# Substitutions in a minibinder against a Schlafen AlbA-2 domain-containing protein

An aspartate at the very end of the target chain was the most distinctive residue of the binding site, where it lay among other acidic side chains, several aromatic rings and a proline-containing loop. The target was a Schlafen AlbA-2 domain-containing protein from Bacteroidota, possibly a single domain of it, and the binder was a helical minibinder of 63 residues. All structures and binding outcomes described here were predicted by computation, with no measured affinities behind them.

Target sequence: MLDFYLIKDDQITPDSPTELEFIGQLDSKTFKNLKTKGIIENHYEYNSDFRWKSEQIKQICQNNIDHKLQNDTDVKQLFKIIEIIENTNSGIIAFGD

Starting binder: VVDLAKMTRAELEAIADSGDWDAIYELHQQIKAAIRNGRSDARQYVSLWRRLRRLLRERAAAQ

Predicted complex (target, then binder):
């Protein structure tokens, strides 16, 4: 599973998520489908660590609107996680296997 | 059998040195779950967790 944690935009990227709030996870199939559907950029890898600042989260939201995928099962899973941070000017940091 | 709750630190470190990739992967997964679940004792395993991740990623890259 790819694990997602809340991280504020001004926070220095930590080496581990032990001080961060866990906000959800995605399986490899859902992550691959989100890349295929153009919601997640293709250069992000499921078995990696990466960080999305609040501006990148806004772009992901705009891509969903542009592709008209609001009712998509894979998109709903990602947006359940994004909802947690939506009004906090925060980003997401991911830790993969 | 790998069991984070029942093994000593020395036993866990020996798994990292063992070349037993199934055991290395399982230990990595157990530490990852402890961190995800916010266990207060998970912080002691962070350095081991990073080592296991590096081993697994280096193995995958060599294949």
């Amino acid at each position: 599973m790819l694990d997602f944690y809340l991280i504020k935009d001004d926070q220095i990227t930590p080496d581990s998520p032990t001080e961060l709030e866990f906000i959800g996870q995605l399986d490899s199939k859902t992550f691959k489908n989100l890349k295929t559907k153009g919601i997640i950029e293709n250069h992000y890898e499921y078995n990696s660590d990466f960080r999305w600042k609040s501006e990148q989260i806004k772009q992901i939201c705009q891509n969903n609107i542009d592709h008209k995928l609001q009712n998509d099962t894979d998109v709903k899973q990602l947006f359940k996680i994004i909802e947690i941070i939506e009004n906090t000017n925060s980003g997401i940091i991911a830790f993969g296997d | 059998v790998v069991d984070l709750a029942k093994m000593t630190r020395a036993e866990l470190e020996a798994i990292a040195d063992s070349g037993d990739w199934d055991a290395i992967y399982e230990l990595h997964q157990q530490i990852k779950a402890a961190i995800r679940n916010g266990r207060s004792d998970a912080r002691q395993y962070v350095s081991l967790w990073r080592r296991l991740r590096r081993l697994l990623r280096e193995r995958a890259a060599a294949q």

In helix 2 of the starting binder, H28, Q29 and K32 gathered around target D97, I35 lay against target P17 and T18, and R36 reached target D3 and F22. In helix 3, R43, V46, W49 and R50 followed the target loop from D15 to E19, with W49 also meeting target F95. Further along, R53 and R57 paired with target D49. Each trial altered the best design so far, called the parent, and all substitutions were in the binder.

## 1. I15V/R43P/V46A

Computed binding went up with I15V/R43P/V46A. In helix 3, R43 had rested on target T18 and formed a salt bridge with E19, whereas proline simply packed against E19. The smaller side chain at position 46 moved its contact from target S16 to T18. Binder I35 gained target Y5 and R36 added packing on D3, while H28 and Q29 lost their hold on target D97 and K32 released the M1 backbone.

Smaller residues may have let helix 3 settle closer to the loop. Position 15, in helix 1, had no steady contact either way, but no substitution was tested alone. All three were carried forward.

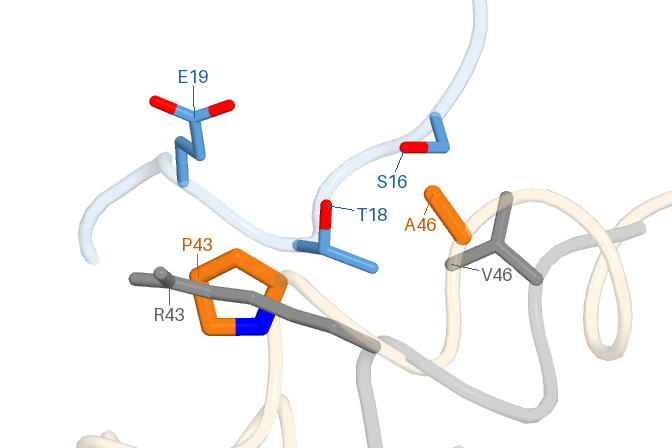
R43P and V46A near target S16, T18 and E19, with old side chains in gray, new ones in orange and target residues in blue. In every panel, a dashed line is a polar contact in that particular model; the text counts only contacts that most of the models share.

## 2. A42G/R57L

A42G/R57L was predicted to impair binding severely, and the variant could not be placed reliably on the target. In the parent's helix 3, A42 only grazed target T18, but R57 formed a salt bridge with target D49 and hydrogen bonds to the backbone of G96 and D97. Leucine can make neither kind of bond, and glycine may also have loosened the helix. The parent was retained.

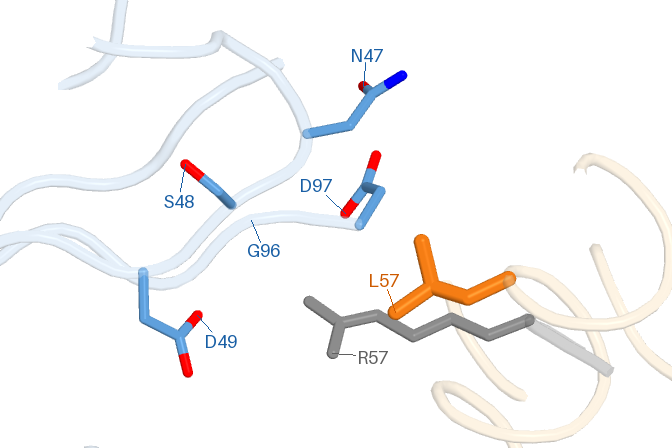
R57L beside target N47, S48, D49, G96 and D97.

## 3. R36F

With R36F, computed binding went down sharply. The helix 2 arginine had paired with target D3 while lying against F22, and no dependable binding mode emerged without it. Phenylalanine could in principle pack with F22, but it offers nothing to a carboxylate, which suggested that the charge pair mattered. R36 stayed.

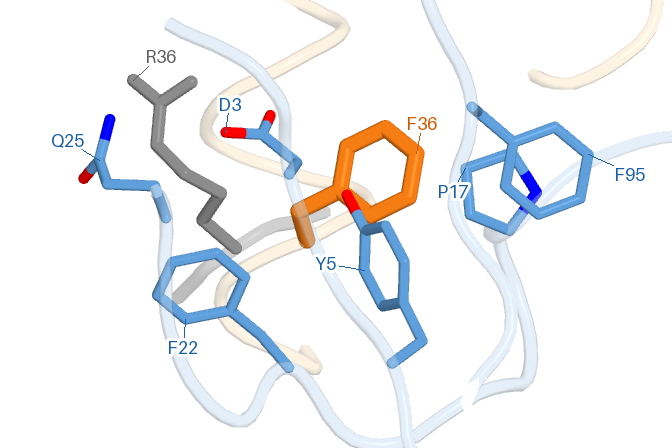
R36F, laid onto the parent's pose, among target residues including D3, Y5 and F22.

## 4. R53M

The modelled interface deteriorated greatly with R53M. From helix 3, R53 had made a salt bridge with target D49 and a hydrogen bond to the G96 backbone, whereas methionine only brushed these residues. Binder Q29 and K32 recovered some starting contacts, but packing was lost at target Y5, D3 and E19. Methionine is long and flexible yet lacks the charge and hydrogen-bond donors that this acidic patch appeared to need. The substitution was dropped.

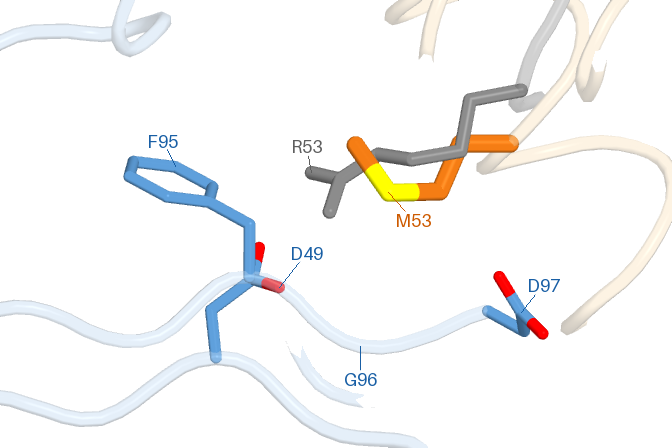
R53M next to target D49, F95, G96 and D97.

## 5. G19D

G19D left computed binding essentially unchanged. Position 19 lay in a binder loop, where neither glycine nor aspartate made steady contact with the target. The added negative charge was probably too far from the acidic site to be repelled. The parent was kept.

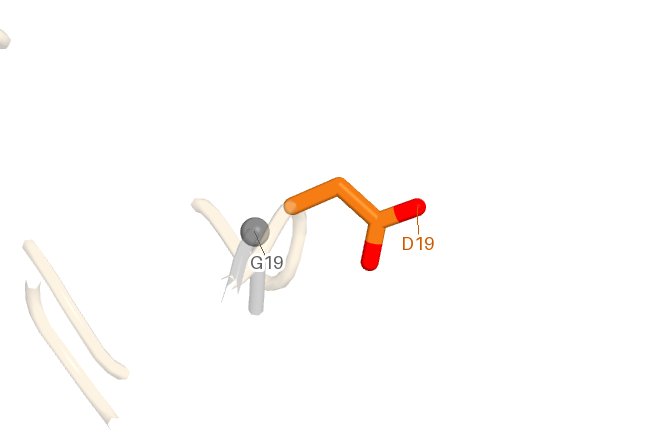
G19D, with no target residue close enough to be drawn.

## 6. K32H/I35F/A42T

K32H/I35F/A42T sent computed binding down steeply and left the binder's placement uncertain. In helix 2, K32 had formed a salt bridge with target D97, which a shorter, mostly neutral histidine would struggle to keep. I35 had fitted against target Y5, P17 and T18, where phenylalanine may have been too bulky, and A42T added a branched side chain near T18. The individual effects could not be separated, and none of the substitutions was kept.

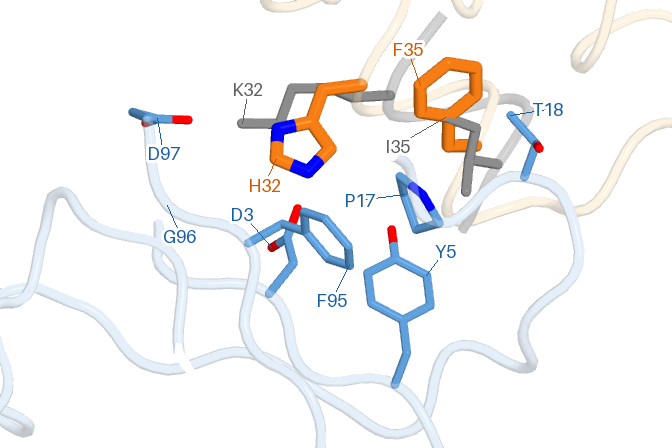
K32H and I35F among target residues including Y5, P17, T18 and D97.

## 7. R36L

R36L was predicted to impair binding greatly, and it yielded no convincing complex. Leucine preserved some of the hydrocarbon character with which arginine had lain on target F22, but it could not pair with D3. Together with R36F, this implied that hydrophobic packing alone was insufficient here, whether aliphatic or aromatic. The parent stood.

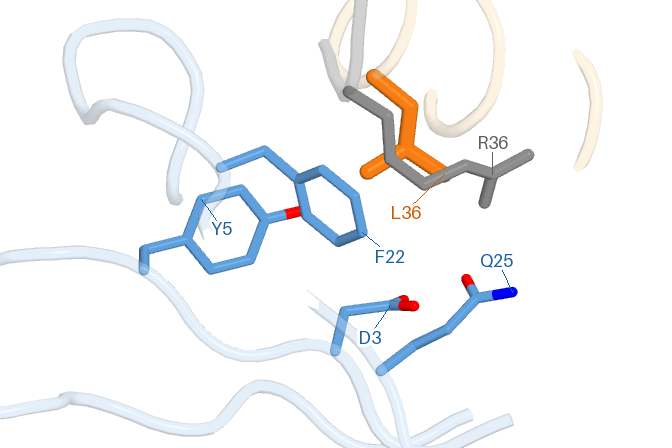
R36L facing target D3, Y5, F22 and Q25.

## 8. I35L/P43L/R57Y

Computed binding went far down with I35L/P43L/R57Y, and no trustworthy arrangement of the two chains was found. The leucines reshaped the side chain on target Y5, P17 and T18 and replaced the proline on E19. Tyrosine can donate a hydrogen bond, but it could not reproduce the salt bridge from R57 to target D49. That loss was a plausible cause, as in trial 2, though again it was not isolated. The variant was discarded.

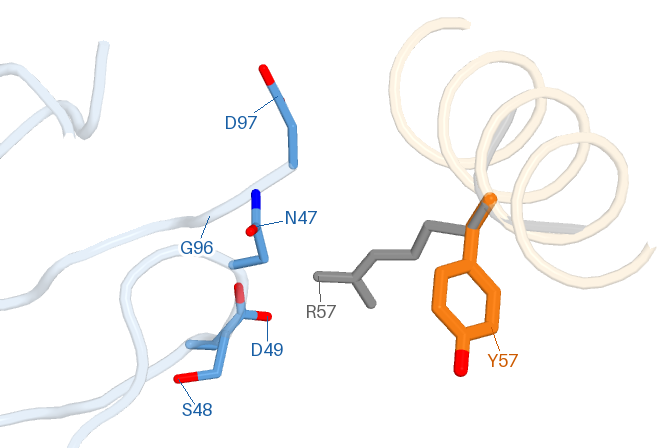
R57Y, laid onto the parent's pose, near target N47, S48, D49, G96 and D97.

## 9. R36Y/R50K

R36Y/R50K made the modelled interface deteriorate severely, to the point that its geometry was unreliable. R50K was conservative, retaining a positive charge where helix 3 had touched target D15. R36Y removed the charged partner of target D3. Given the earlier single substitutions at position 36, tyrosine was the likelier cause, its hydroxyl being a poor stand-in for a guanidinium group. Neither substitution was carried forward.

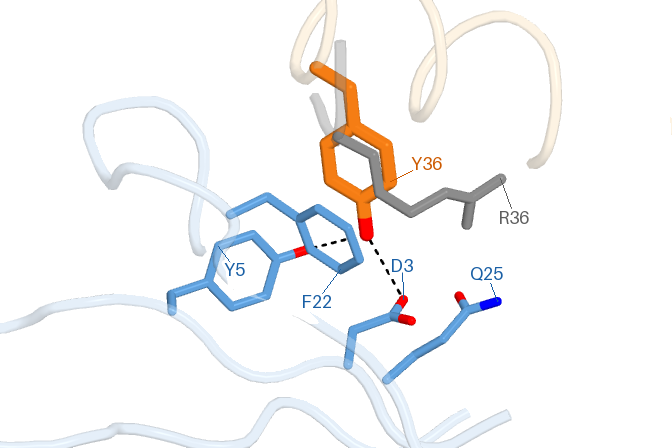
R36Y beside target D3, Y5, F22 and Q25.

## 10. R50A

Computed binding held about level with R50A. The parent's arginine had packed against target D15, and alanine made no lasting contact in its place. Unlike R36 and R53, R50 had no salt bridge in this parent, which may explain why it was dispensable despite its acidic neighbour. The parent remained in place.

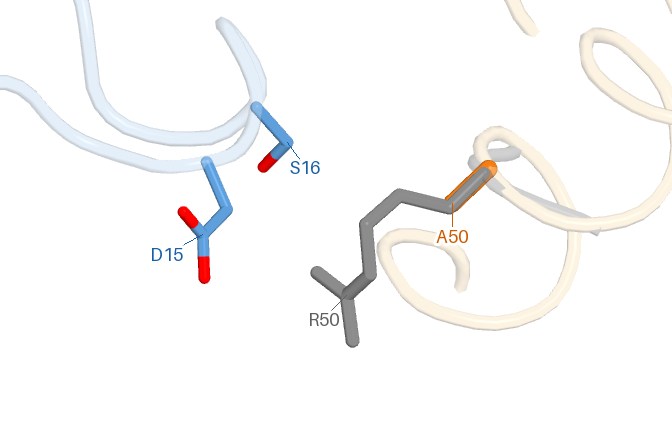
R50A near target D15 and S16.

## 11. I35V/R50V

The modelled interface improved with I35V/R50V. Although one carbon smaller than isoleucine, V35 still met target Y5, P17 and T18, and V50 maintained the packing on D15 without a charge. Binder W49 additionally reached target T18. The compact side chains may have allowed a closer fit around the tryptophan, but neither could be credited separately. This variant became the parent.

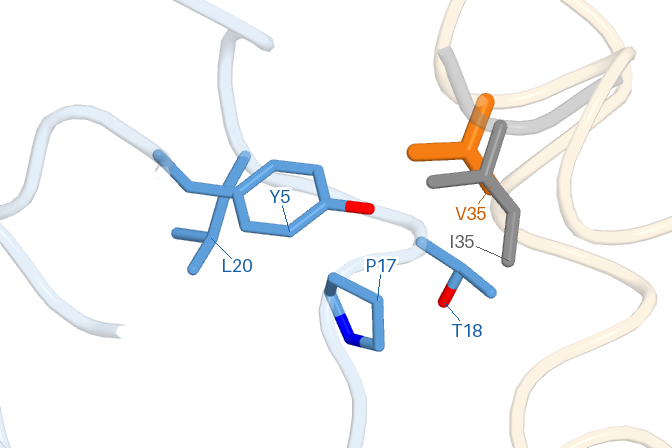
I35V against target Y5, P17, T18 and L20.

## 12. P43R/A46V

P43R/A46V, which restored two starting residues in helix 3, was predicted to impair binding strongly. R43 regained its salt bridge with target E19, V46 touched S16 as well as T18, and binder Y25, H28 and Q29 engaged target D97. However, V35 lost target Y5, and W49 lost target T18 and F95.

The larger side chains seemed to shift the binder away from its hydrophobic contacts, at a cost the added polar bonds did not repay. This agreed with trial 1, and the parent was retained.

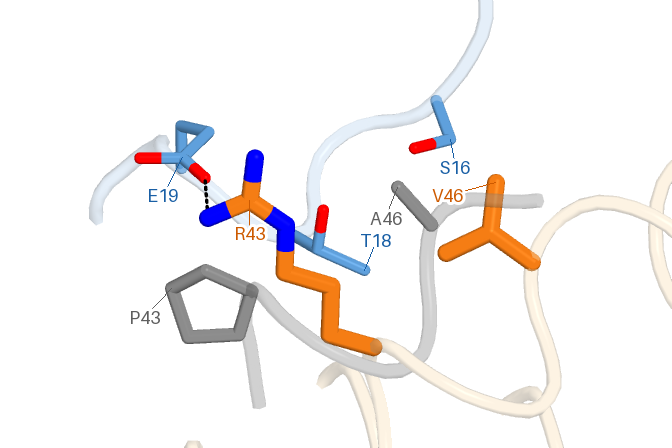
A46V and P43R along target S16, T18 and E19.

## 13. K32L/V35I/W49R

With K32L/V35I/W49R, computed binding went down heavily and the binder had no well-defined position. K32L removed the salt bridge with target D97, while W49R took away the broad ring that had covered target S16, P17, T18 and F95. V35I merely restored a residue tolerated earlier, so the other two were the stronger suspects. Even at an acidic site, arginine was probably ill suited to a patch of proline and phenylalanine. The variant was set aside.

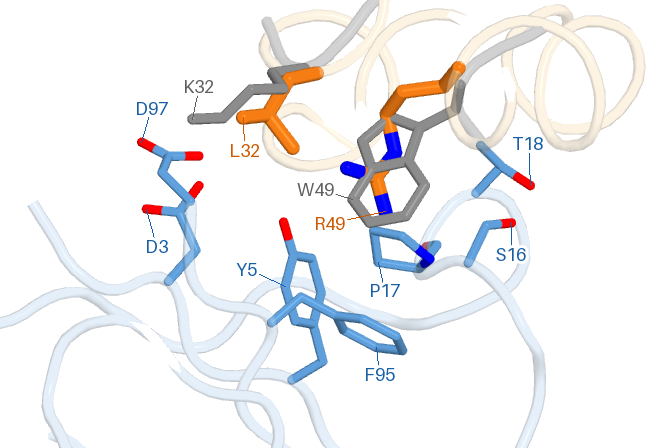
W49R and K32L, laid onto the parent's pose, with target residues including S16, P17, T18, F95 and D97.

## 14. Y45F/R57Q

The modelled interface deteriorated with Y45F/R57Q. Position 45, in helix 3, only skimmed target T18 with either ring. Q57 lost the salt bridge with target D49 and the backbone hydrogen bonds to G96 and D97, retaining just a glancing contact with G96. Binder A46 also came away from target T18. The contacts pointed to glutamine's shorter reach and missing charge, although a contribution from Y45F was not excluded. The parent stayed.

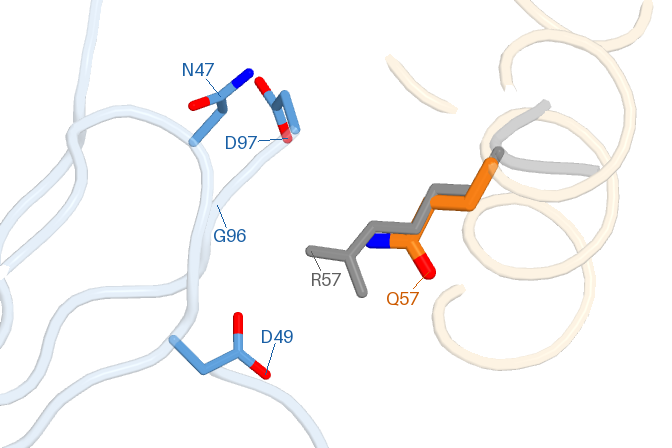
R57Q near target N47, D49, G96 and D97.

## 15. R36S/P43T

R36S/P43T was predicted to impair binding drastically, and no credible complex resulted. Serine was presumably too short to reach target F22 and had no charge to offer D3. Threonine replaced the proline on target E19, with an effect that could not be separated. The result matched every other loss of R36, and both substitutions were rejected.

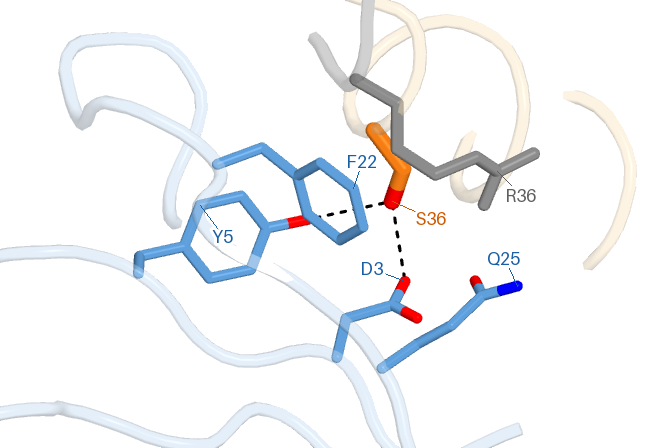
R36S opposite target D3, Y5, F22 and Q25.

## 16. A46G

A46G was predicted to improve binding. Alanine had packed against target T18, whereas glycine formed a backbone hydrogen bond with it, and binder V35 gave up its contact with target P17. Glycine usually costs helix stability, but removing the methyl group here probably let the target loop approach the main chain of helix 3. This variant became the parent.

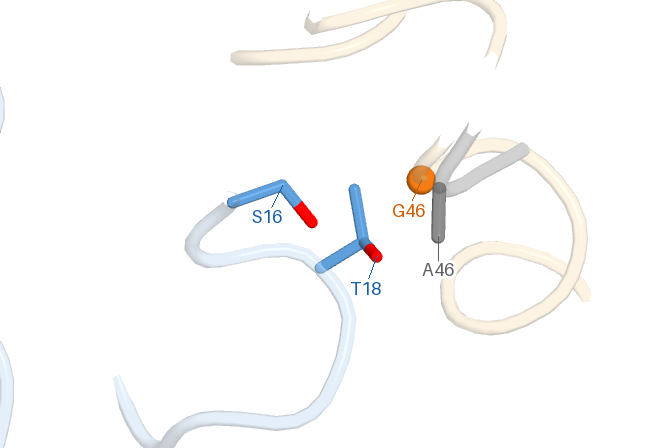
A46G beside target S16 and T18.

## 17. G19D/N37Q

G19D/N37Q made no appreciable difference to computed binding. Neither loop position 19 nor helix 2 position 37 engaged the target steadily, before or after substitution. The exchange of one amide for another was tolerated directly beside R36, probably because it lay outside the contact surface. The parent was kept.

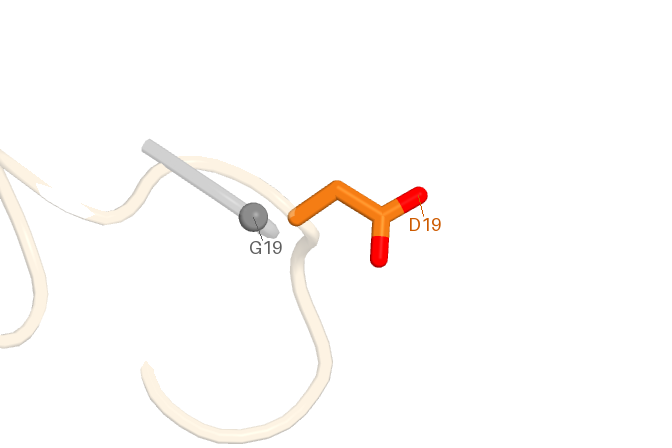
G19D, with no target residue within drawing distance.

## 18. A23L/H28L/G46A

Computed binding went down with A23L/H28L/G46A. In helix 2, position 23 still lacked steady target contact, and position 28 remained at the fringe of target D97. Alanine at 46 lost the backbone hydrogen bond to target T18 and only grazed S16 and T18. Binder R57 also lost its bond to target G96, while R53 gained packing on D97. Reversal of trial 16 was the simplest explanation, though the leucines may have contributed. The variant was not adopted.

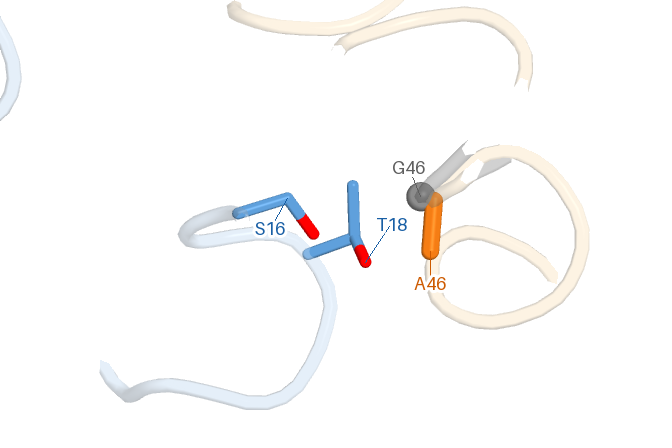
G46A next to target S16 and T18.

## The final design and what the predictions favored

The best design came from trial 16. It carried I15V/I35V/R43P/V46G/R50V and was predicted to bind far better than the starting binder, with a confidently modelled interface.

Final binder: VVDLAKMTRAELEAVADSGDWDAIYELHQQIKAAVRNGRSDAPQYGSLWVRLRRLLRERAAAQ

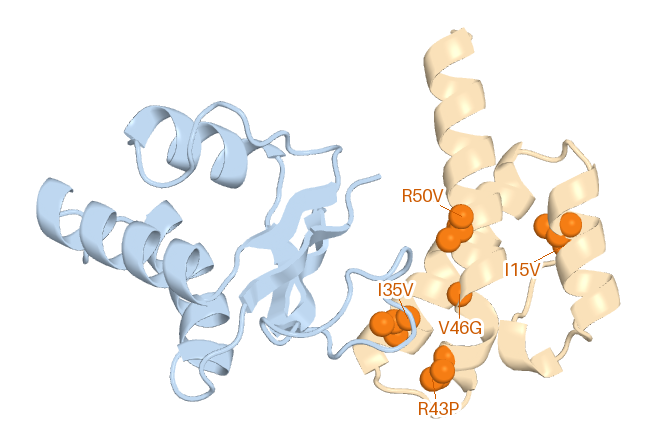
The final complex, with the target in pale blue, the binder in pale orange and side chains that differ from the start as orange spheres.

The predictions favored long, positively charged side chains paired with particular target aspartates. Binder R36 bridged to D3 while resting on F22, and R53 and R57 shared D49 and bonded to the backbone at the target's chain end. K32 paired with target D97. Single substitutions supported the need for R36 and R53, whereas the evidence for K32 and R57 came only from combinations.

Alongside these charges, the predictions favored a broad aromatic at binder position 49, where tryptophan spanned the target loop and F95, and a compact hydrophobe at 35, where valine met target Y5 and T18. Neither position was varied alone. Small residues suited the face opposite the loop, particularly glycine at 46, accompanied by proline at 43 and valine at 50, a position that needed no charge.

The models argued against neutralizing the partners of target D3, D49 and D97, against replacing the tryptophan with a charged residue, and against adding bulk at binder positions 43 and 46, even when that brought an extra salt bridge.